The target is a CGGC domain-containing protein.

Target sequence: MAKKIGIIFCEKIQDQTCIGCAKCFKAVNNKAFVFEGGDDRQVVFNTSCGDCPGLVLPKLQLQKMVLDALDEKVDEIYFGTCVKKATAIMNCPMNIDAIKKKIEEMFKVPVAVGTHDY

Starting nanobody (numbered sequentially along the chain, as is the target): QVQLVESGGGVVQAGGSLRLSCAASGSDSDYLLMAWYRQAPGNVRRLVAAILVSLGATNYEDSVRGRFTISRDNAENTVSLQMNSLKPEDTAIYYCNVFYYDRSRRRYALSWGQGTQVTVSS

Predicted starting complex, target first:
């Protein structure tokens, strides 16, 4: 069975350098980069971080309640490479490691950082 | 900015009931998630109950499930928490919380109420 995944993108970068999250979807669909390894994956949500500063936890709490209401399960969550870029070189104040752990606790699934190359 | 006005806190005997209310007003906004949190002395603020505005689905902390009921009045943008069978462990400051999209500013935002004290005596 396909693993069901969610992707979290950066609210500010999506419309500037990664239009429509096309690189993330291409990586998933072609089993490329972090998705190498043969598992089929189905994206069940694609949601923003809620914009700086630090709205990602309420945004993911909202996302979880939507998924639960729709009887939809998620197996893995990924921060898109856009979030990795934002925290590394664009002054996003998110402590991505700490937030990753809180999301893992909230959903009880693994969370990874990065989906593709720059 | 959305402003939140809480009411309904107080002192009550164990086994009693209280109803908290939170009225949201202000900006031209789409409300997404409305919630109650609580903070006991020496502890972090924790979620008690939440309601998903679009679908009406609710979620509860395990310790309050079956005793507390969150509800929303669609017309009034008011969220309430009916608290029954209160225990001393429920003593805390209760905070209303709203996650929303501010249409005029074109961004998500989070608002907190000032908090209302609930004290449950043995």

All structures and binding changes described here are computer predictions, not experimental observations.

## Design 1: Leu33 and Ala109

Problem: The binder's Leu33, in CDR1, lies against the target's Gln61, Leu62 and Met65, while its Ala109, in CDR3, grazes target Leu55. What happens when both become Ile?

Solution: Predicted affinity is essentially unchanged, and the starting design remains the current lead. Both isoleucines keep the old partners, although binder Asn59 loses touch with target Met65, and binder Phe99 with target Leu55. Neither substitution appears to reach new surface.

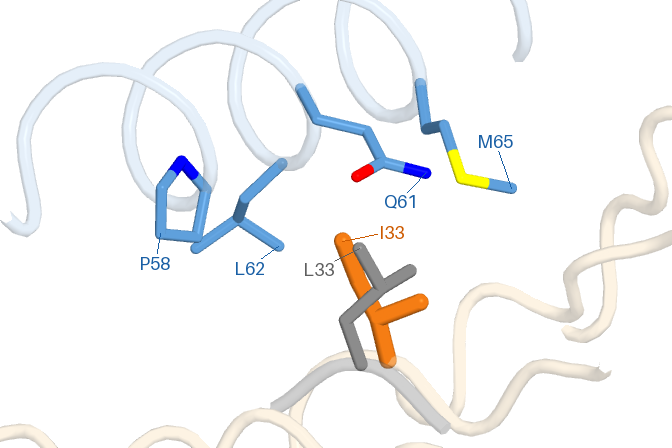
Leu33 to Ile beside target Pro58, Gln61, Leu62 and Met65, with the old side chain gray, the new one orange and target residues blue. Throughout, dashed lines are the polar contacts of just the one model drawn; some don't hold up in repeat predictions, and the text doesn't count them.

## Design 2: Leu52

Problem: In the binder's CDR2, Leu52 rests on the target's Met65 and Val66. What does Leu52 to Trp do?

Solution: The design is far less likely to bind, by the model, and is dropped. It has no reliable docked position. The indole ring may be too bulky for this hydrophobic spot on the target's helix.

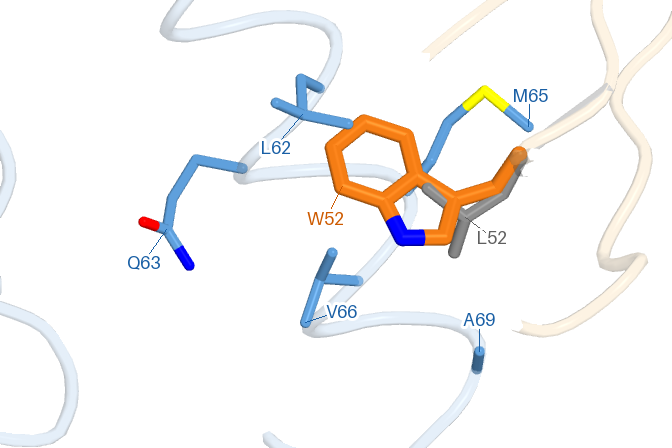
Leu52 to Trp, laid onto the earlier pose, near target Leu62, Met65, Val66 and Ala69.

## Design 3: Thr58

Problem: The binder's Thr58, in CDR2, only brushes target Met65. How does Thr58 to Gly fare?

Solution: Computed binding goes down, so the current lead stays. The model cannot place the variant with confidence. So faint a contact hardly explains the loss, but glycine may loosen the backbone that positions neighbouring residues.

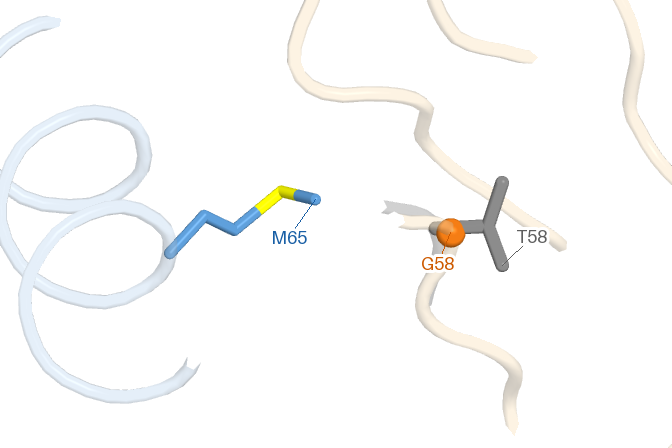
Thr58 to Gly near target Met65.

## Design 4: Asn59 and Leu110

Problem: The binder's Asn59, in CDR2, touches target Met65, and its Leu110, in CDR3, touches target Pro58. What follows from Asn59 to Asp with Leu110 to Gln?

Solution: The modelled interface improves, and this design becomes the current lead. Asp59 keeps the Met65 contact and adds a salt bridge to target Lys64, while Gln110 settles against target Leu55. The new charge pair is a plausible cause, though the two substitutions share the result.

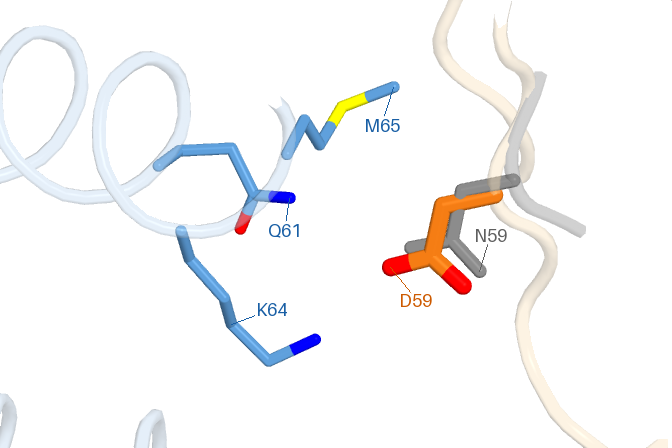
Asn59 to Asp with target Gln61, Lys64 and Met65.

## Design 5: Ala50 and Thr58

Problem: In the binder's CDR2, Ala50 sits against target Met65, which Thr58 also skims. What comes of Ala50 to Leu with Thr58 to Asp?

Solution: Predicted affinity is much lower, and neither substitution is kept. No dependable binding arrangement emerges. Leucine might crowd Met65, or the added charge might be poorly accommodated.

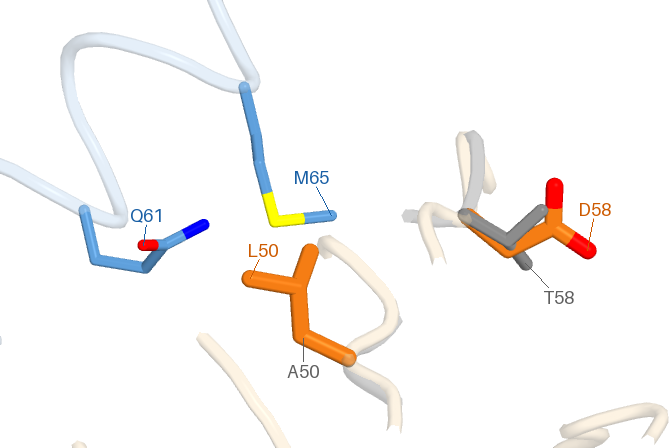
Ala50 to Leu and Thr58 to Asp, laid onto the earlier pose, near target Gln61 and Met65.

## Design 6: Leu32 and Arg107

Problem: The binder's Leu32, in CDR1, contacts target Leu62. Its Arg107, in CDR3, forms a salt bridge with target Asp51 but also lies near the like-charged target Lys12. What about Leu32 to Phe with Arg107 to Tyr?

Solution: This is expected to be a far weaker binder, and it is set aside. Its placement on the target is uncertain. Losing the salt bridge may outweigh any relief from repulsion, or the phenyl ring may fit badly beside Leu62.

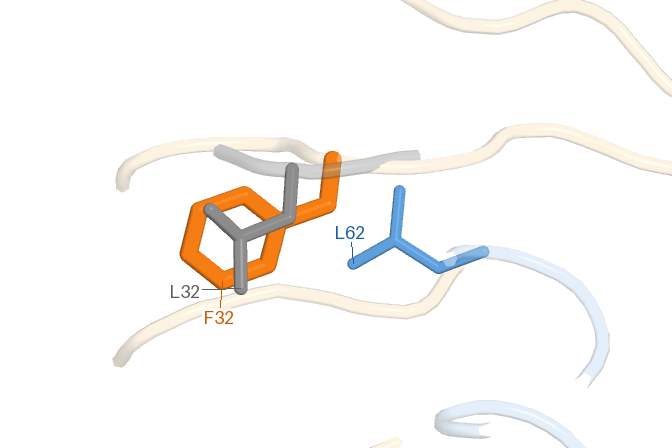
Leu32 to Phe near target Leu62.

## Design 7: Phe99 and Tyr108

Problem: In the binder's CDR3, Phe99 nestles among target Leu55, Pro58, Lys59 and Leu62, and Tyr108 lies on target Gly50 and Lys59. What is the effect of Phe99 to Tyr with Tyr108 to Asn?

Solution: The modelled interface deteriorates, leaving the current lead in place. Tyr99 retains the same partners, but Asn108 gives up Gly50 and Lys59 and only grazes target Leu55. The missing ring at 108 is a likely cause, although the hydroxyl added at 99 could also carry a cost.

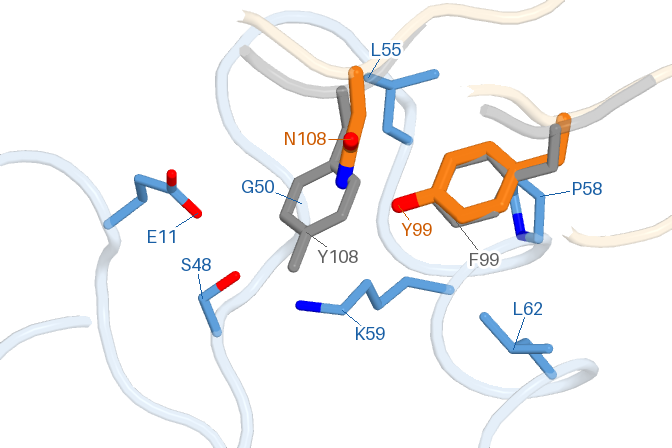
Phe99 to Tyr and Tyr108 to Asn with target Gly50, Leu55, Pro58, Lys59 and Leu62.

## Design 8: Gln110

Problem: The binder's Gln110 leans on target Leu55. What does Gln110 to Ala do?

Solution: By the model, the variant is less likely to bind, so Gln110 stays. Alanine makes only glancing contact with Leu55, which suggests that a methyl group is too short to pack well here.

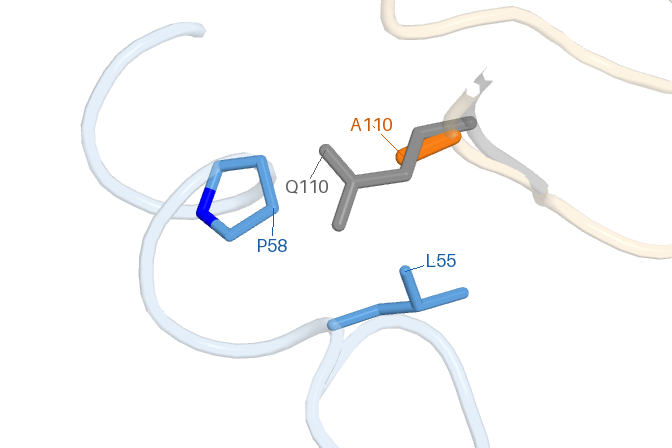
Gln110 to Ala near target Leu55 and Pro58.

## Design 9: Asp59 and Tyr108

Problem: The binder's Asp59 pairs with target Lys64 and touches Met65, while its Tyr108 covers target Gly50 and Lys59. How does Asp59 to Asn with Tyr108 to Asp turn out?

Solution: Computed binding goes down sharply, and the current lead is retained. The model settles on no trustworthy complex. Removing a salt bridge and an aromatic contact together probably weakens both the CDR2 and CDR3 sides of the interface.

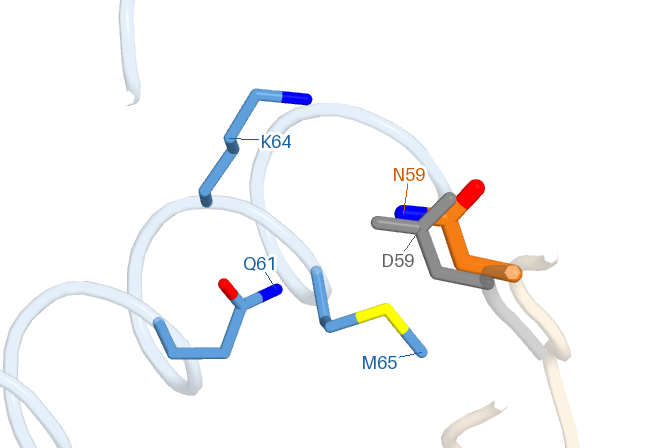
Asp59 to Asn near target Gln61, Lys64 and Met65.

## Design 10: Leu52 and Gln110

Problem: The binder's Leu52 meets target Met65 and Val66, and its Gln110 meets target Leu55. What happens with Leu52 to Gln and Gln110 to Arg?

Solution: A much weaker binder is expected, and both substitutions are discarded. The docking is unreliable. A polar amide may suit Met65 and Val66 poorly, and arginine brings a charge next to a hydrophobic residue, so either could be responsible.

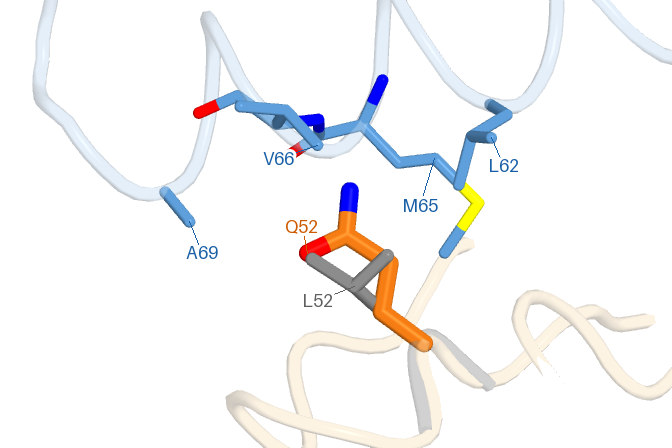
Leu52 to Gln, laid onto the earlier pose, near target Leu62, Met65, Val66 and Ala69.

## Design 11: Ala50

Problem: The methyl group of the binder's Ala50 touches target Met65. What does Ala50 to Gly change?

Solution: Computed binding holds about level, and the current lead keeps alanine. Glycine scarcely reaches Met65, and binder Phe99 slips away from target Leu55. Neither contact seems to contribute much.

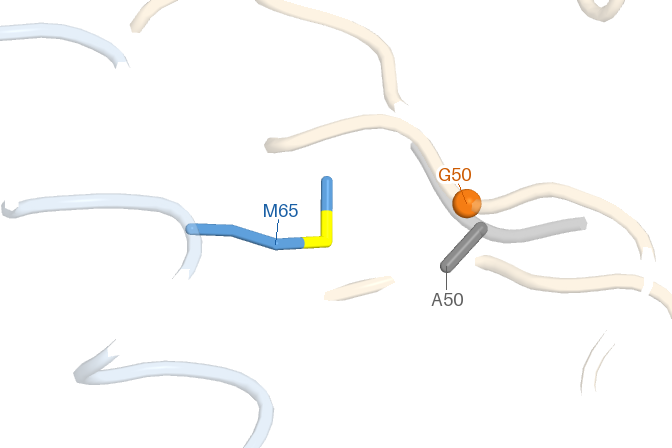
Ala50 to Gly near target Met65.

## Design 12: Leu33

Problem: The binder's Leu33 lies across target Gln61, Leu62 and Met65. How does Leu33 to Tyr fare?

Solution: Predicted affinity is higher, making this the current lead. Tyr33 keeps those partners and extends to target Pro58. In CDR2, the binder's Leu55 and Ala57 now meet target Ala69, while binder Phe99 loses target Leu55. The larger ring probably covers more of the helical surface and may adjust how the nanobody sits.

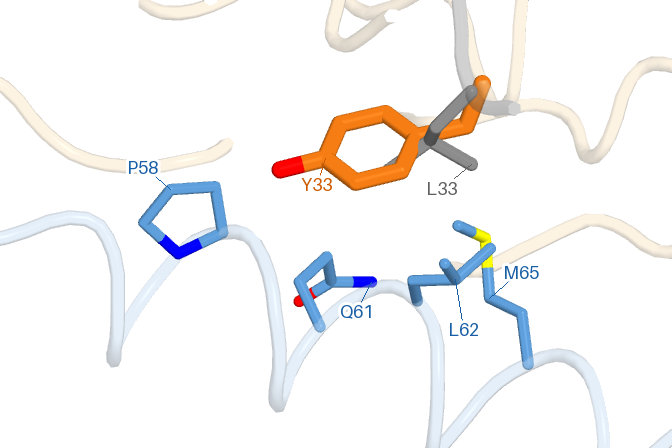
Leu33 to Tyr with target Pro58, Gln61, Leu62 and Met65.

## Design 13: Tyr33 and Leu52

Problem: The binder's Tyr33 spans target Pro58, Gln61, Leu62 and Met65, and its Leu52 rests on Met65 and Val66. What results from Tyr33 to Phe with Leu52 to Ile?

Solution: The modelled interface deteriorates markedly, so the current lead stands. Ile52 keeps its partners, but Phe33 loses Met65, and the binder's contacts with target Ala69 vanish. Binder Asp59 also loses a hydrogen bond it had to target Gln61 and comes near the like-charged target Asp68. The missing hydroxyl or isoleucine's different branching may shift the binder.

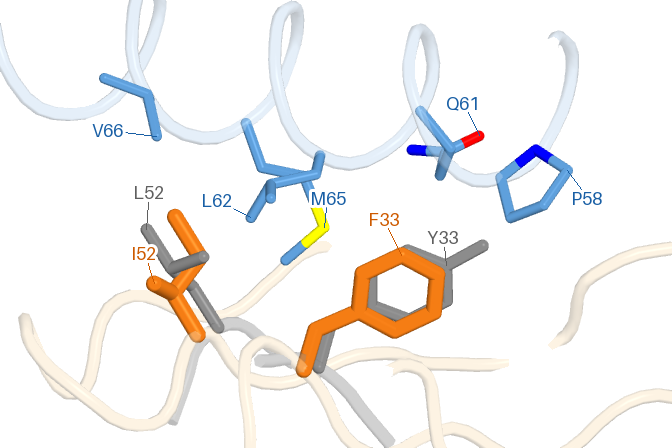
Tyr33 to Phe and Leu52 to Ile with target Pro58, Gln61, Leu62, Met65 and Val66.

## Design 14: Tyr33 and Asp59

Problem: The binder's Tyr33 covers the target from Pro58 to Met65, and its Asp59 engages target Gln61, Lys64 and Met65. What about Tyr33 to Thr with Asp59 to Asn?

Solution: The model finds this design much less likely to bind, and it is not kept. Thr33 reaches only target Leu62, Asn59 retains only Met65, and the contacts with target Ala69 disappear. Lost packing and lost polar bonds probably both matter.

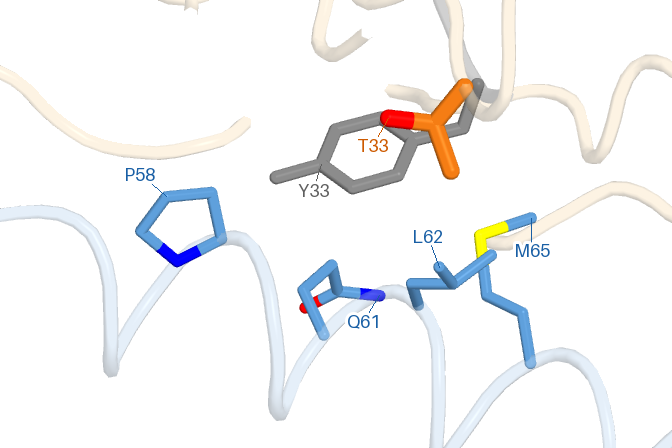
Tyr33 to Thr near target Pro58, Gln61, Leu62 and Met65.

## Design 15: Leu32 and Leu55

Problem: The binder's Leu32 touches target Leu62, and the binder's Leu55 touches target Ala69. What follows from Leu32 to Lys with Leu55 to Val?

Solution: Computed binding goes up, and both substitutions pass into the current lead. Lys32 still lies against Leu62, presumably through its hydrocarbon stem. Val55 only brushes Ala69, and binder Ala57 leaves it, but binder Tyr33 gains a hydrogen bond to the backbone of target Pro58. A slight reseating that allows this bond may explain the gain, though neither substitution can be credited alone.

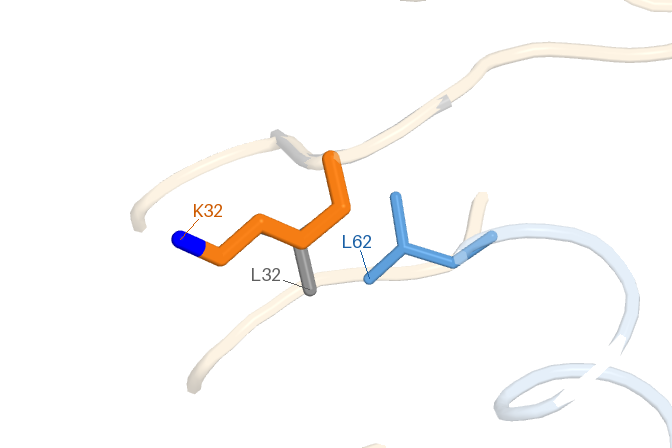
Leu32 to Lys beside target Leu62.

## Design 16: Tyr33

Problem: The binder's Tyr33 now hydrogen-bonds to the backbone of target Pro58 and contacts Pro58, Gln61, Leu62 and Met65. What does Tyr33 to Thr do by itself?

Solution: Predicted affinity is lower, so tyrosine stays. Thr33 touches only Leu62, although binder Phe99 regains target Leu55. Threonine has a hydroxyl but apparently lacks the reach to replace tyrosine's bond or packing. The larger drop in design 14 hints that Asp59 matters too, though that design comes from a different lead.

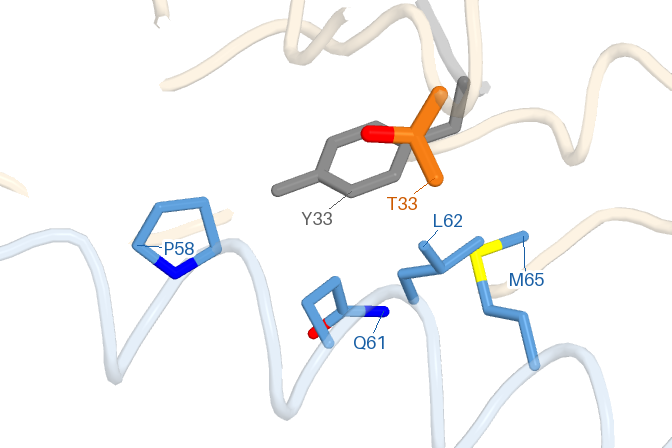
Tyr33 to Thr with target Pro58, Gln61, Leu62 and Met65.

## Design 17: Ala50 and Asp59

Problem: The binder's Ala50 and Asp59 both touch target Met65, and Asp59 also bonds with target Gln61 and Lys64. How does Ala50 to Leu with Asp59 to Asn turn out?

Solution: The variant is expected to be a far weaker binder and is dropped. Leu50 contacts Gln61 and Met65, while Asn59 keeps only Met65. Binder Tyr33 loses both Met65 and its bond to target Pro58. Leucine may displace the tyrosine, compounding the loss of the salt bridge.

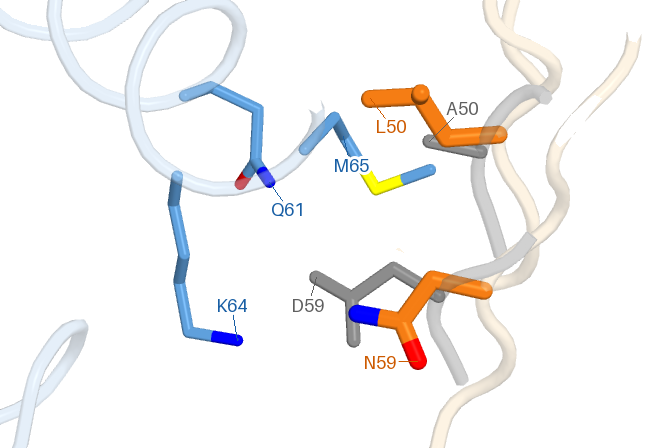
Asp59 to Asn and Ala50 to Leu with target Gln61, Lys64 and Met65.

## Design 18: Asp102

Problem: The binder's Asp102, in CDR3, has no lasting contact with the target. What is the effect of Asp102 to Arg?

Solution: The modelled interface is much the same, and the current lead is unchanged. Arginine finds no consistent partner either, so this position probably lies too far from the target for its charge to matter.

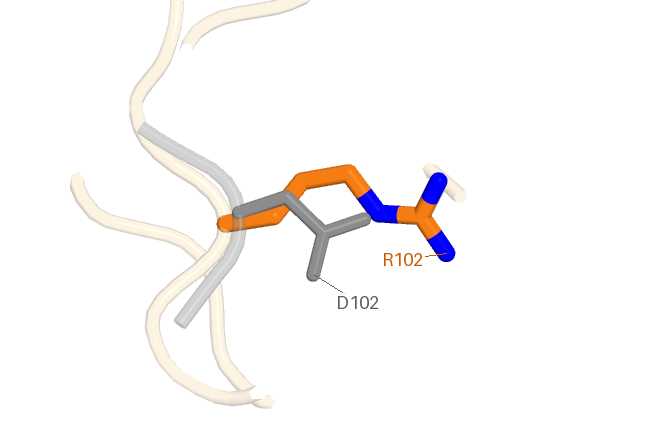
Asp102 to Arg, with no target residue close enough to be drawn.

## Design 19: Leu52 and Asp59

Problem: The binder's Leu52 sits on target Met65 and Val66, and its Asp59 engages target Gln61, Lys64 and Met65. What comes of Leu52 to Asp with Asp59 to Ser?

Solution: Predicted affinity is far lower, and neither substitution is carried forward. Asp52 trades its hydrophobic partners for target Leu62, and Ser59 keeps only Met65. Binder Tyr33 loses its bond to target Pro58, while binder Phe99 regains target Leu55. The design probably suffers from putting a charge on a nonpolar patch while removing the one that pairs with Lys64.

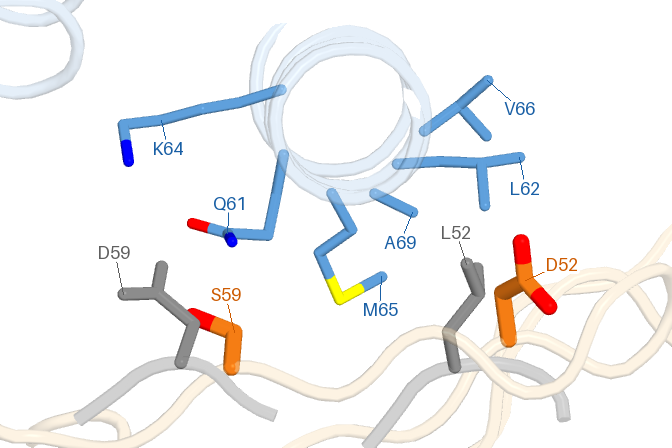
Asp59 to Ser and Leu52 to Asp with target Gln61, Leu62, Lys64, Met65 and Val66.

## What this target wants

The best overall is design 15, which carries Leu32 to Lys, Leu33 to Tyr, Leu55 to Val, Asn59 to Asp and Leu110 to Gln. It is expected to be a far stronger binder than the starting nanobody, although the model is only moderately confident of its interface.

Final sequence: QVQLVESGGGVVQAGGSLRLSCAASGSDSDYKYMAWYRQAPGNVRRLVAAILVSVGATDYEDSVRGRFTISRDNAENTVSLQMNSLKPEDTAIYYCNVFYYDRSRRRYAQSWGQGTQVTVSS

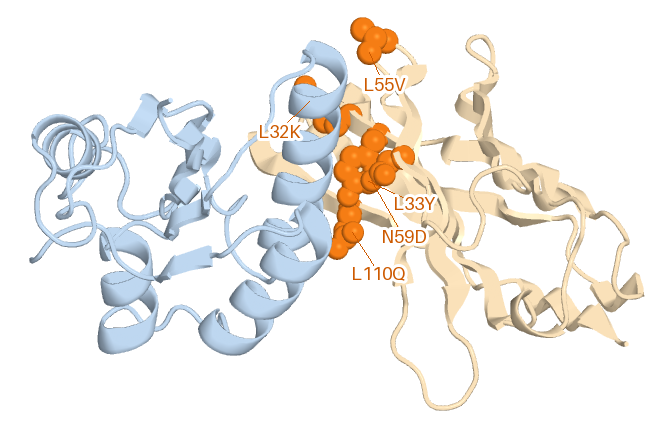
The final complex, with the target pale blue, the binder pale orange and side chains that differ from the start as orange spheres.

The predictions favor a binder that covers the target's largely hydrophobic helical surface from Leu55 to Val66 and adds well-placed polar bonds. The clearest preference is for tyrosine at binder position 33, where it spans target Pro58, Gln61, Leu62 and Met65 and bonds to the backbone. Aspartate appears to suit binder position 59, facing target Lys64 and Gln61, although it is only ever changed alongside another residue.

Around these, the model favors leucine at binder position 52 against target Met65 and Val66, a small residue at 50, and enough length at 110 to reach target Leu55. The binder's Phe99 and Tyr108 supply rings against target Lys59, with Phe99 also meeting Pro58 and Leu62. The binder's Lys32 rests on target Leu62, and its framework Arg46 forms a salt bridge with target Glu105, a contact that no substitution tests.

Single substitutions argue against the binder having tryptophan at 52, glycine at 58, threonine at 33 or alanine at 110. Less directly, paired substitutions warn against leucine at 50, any other tested replacement for Leu52, and giving up the charge at 59 or the ring at 108.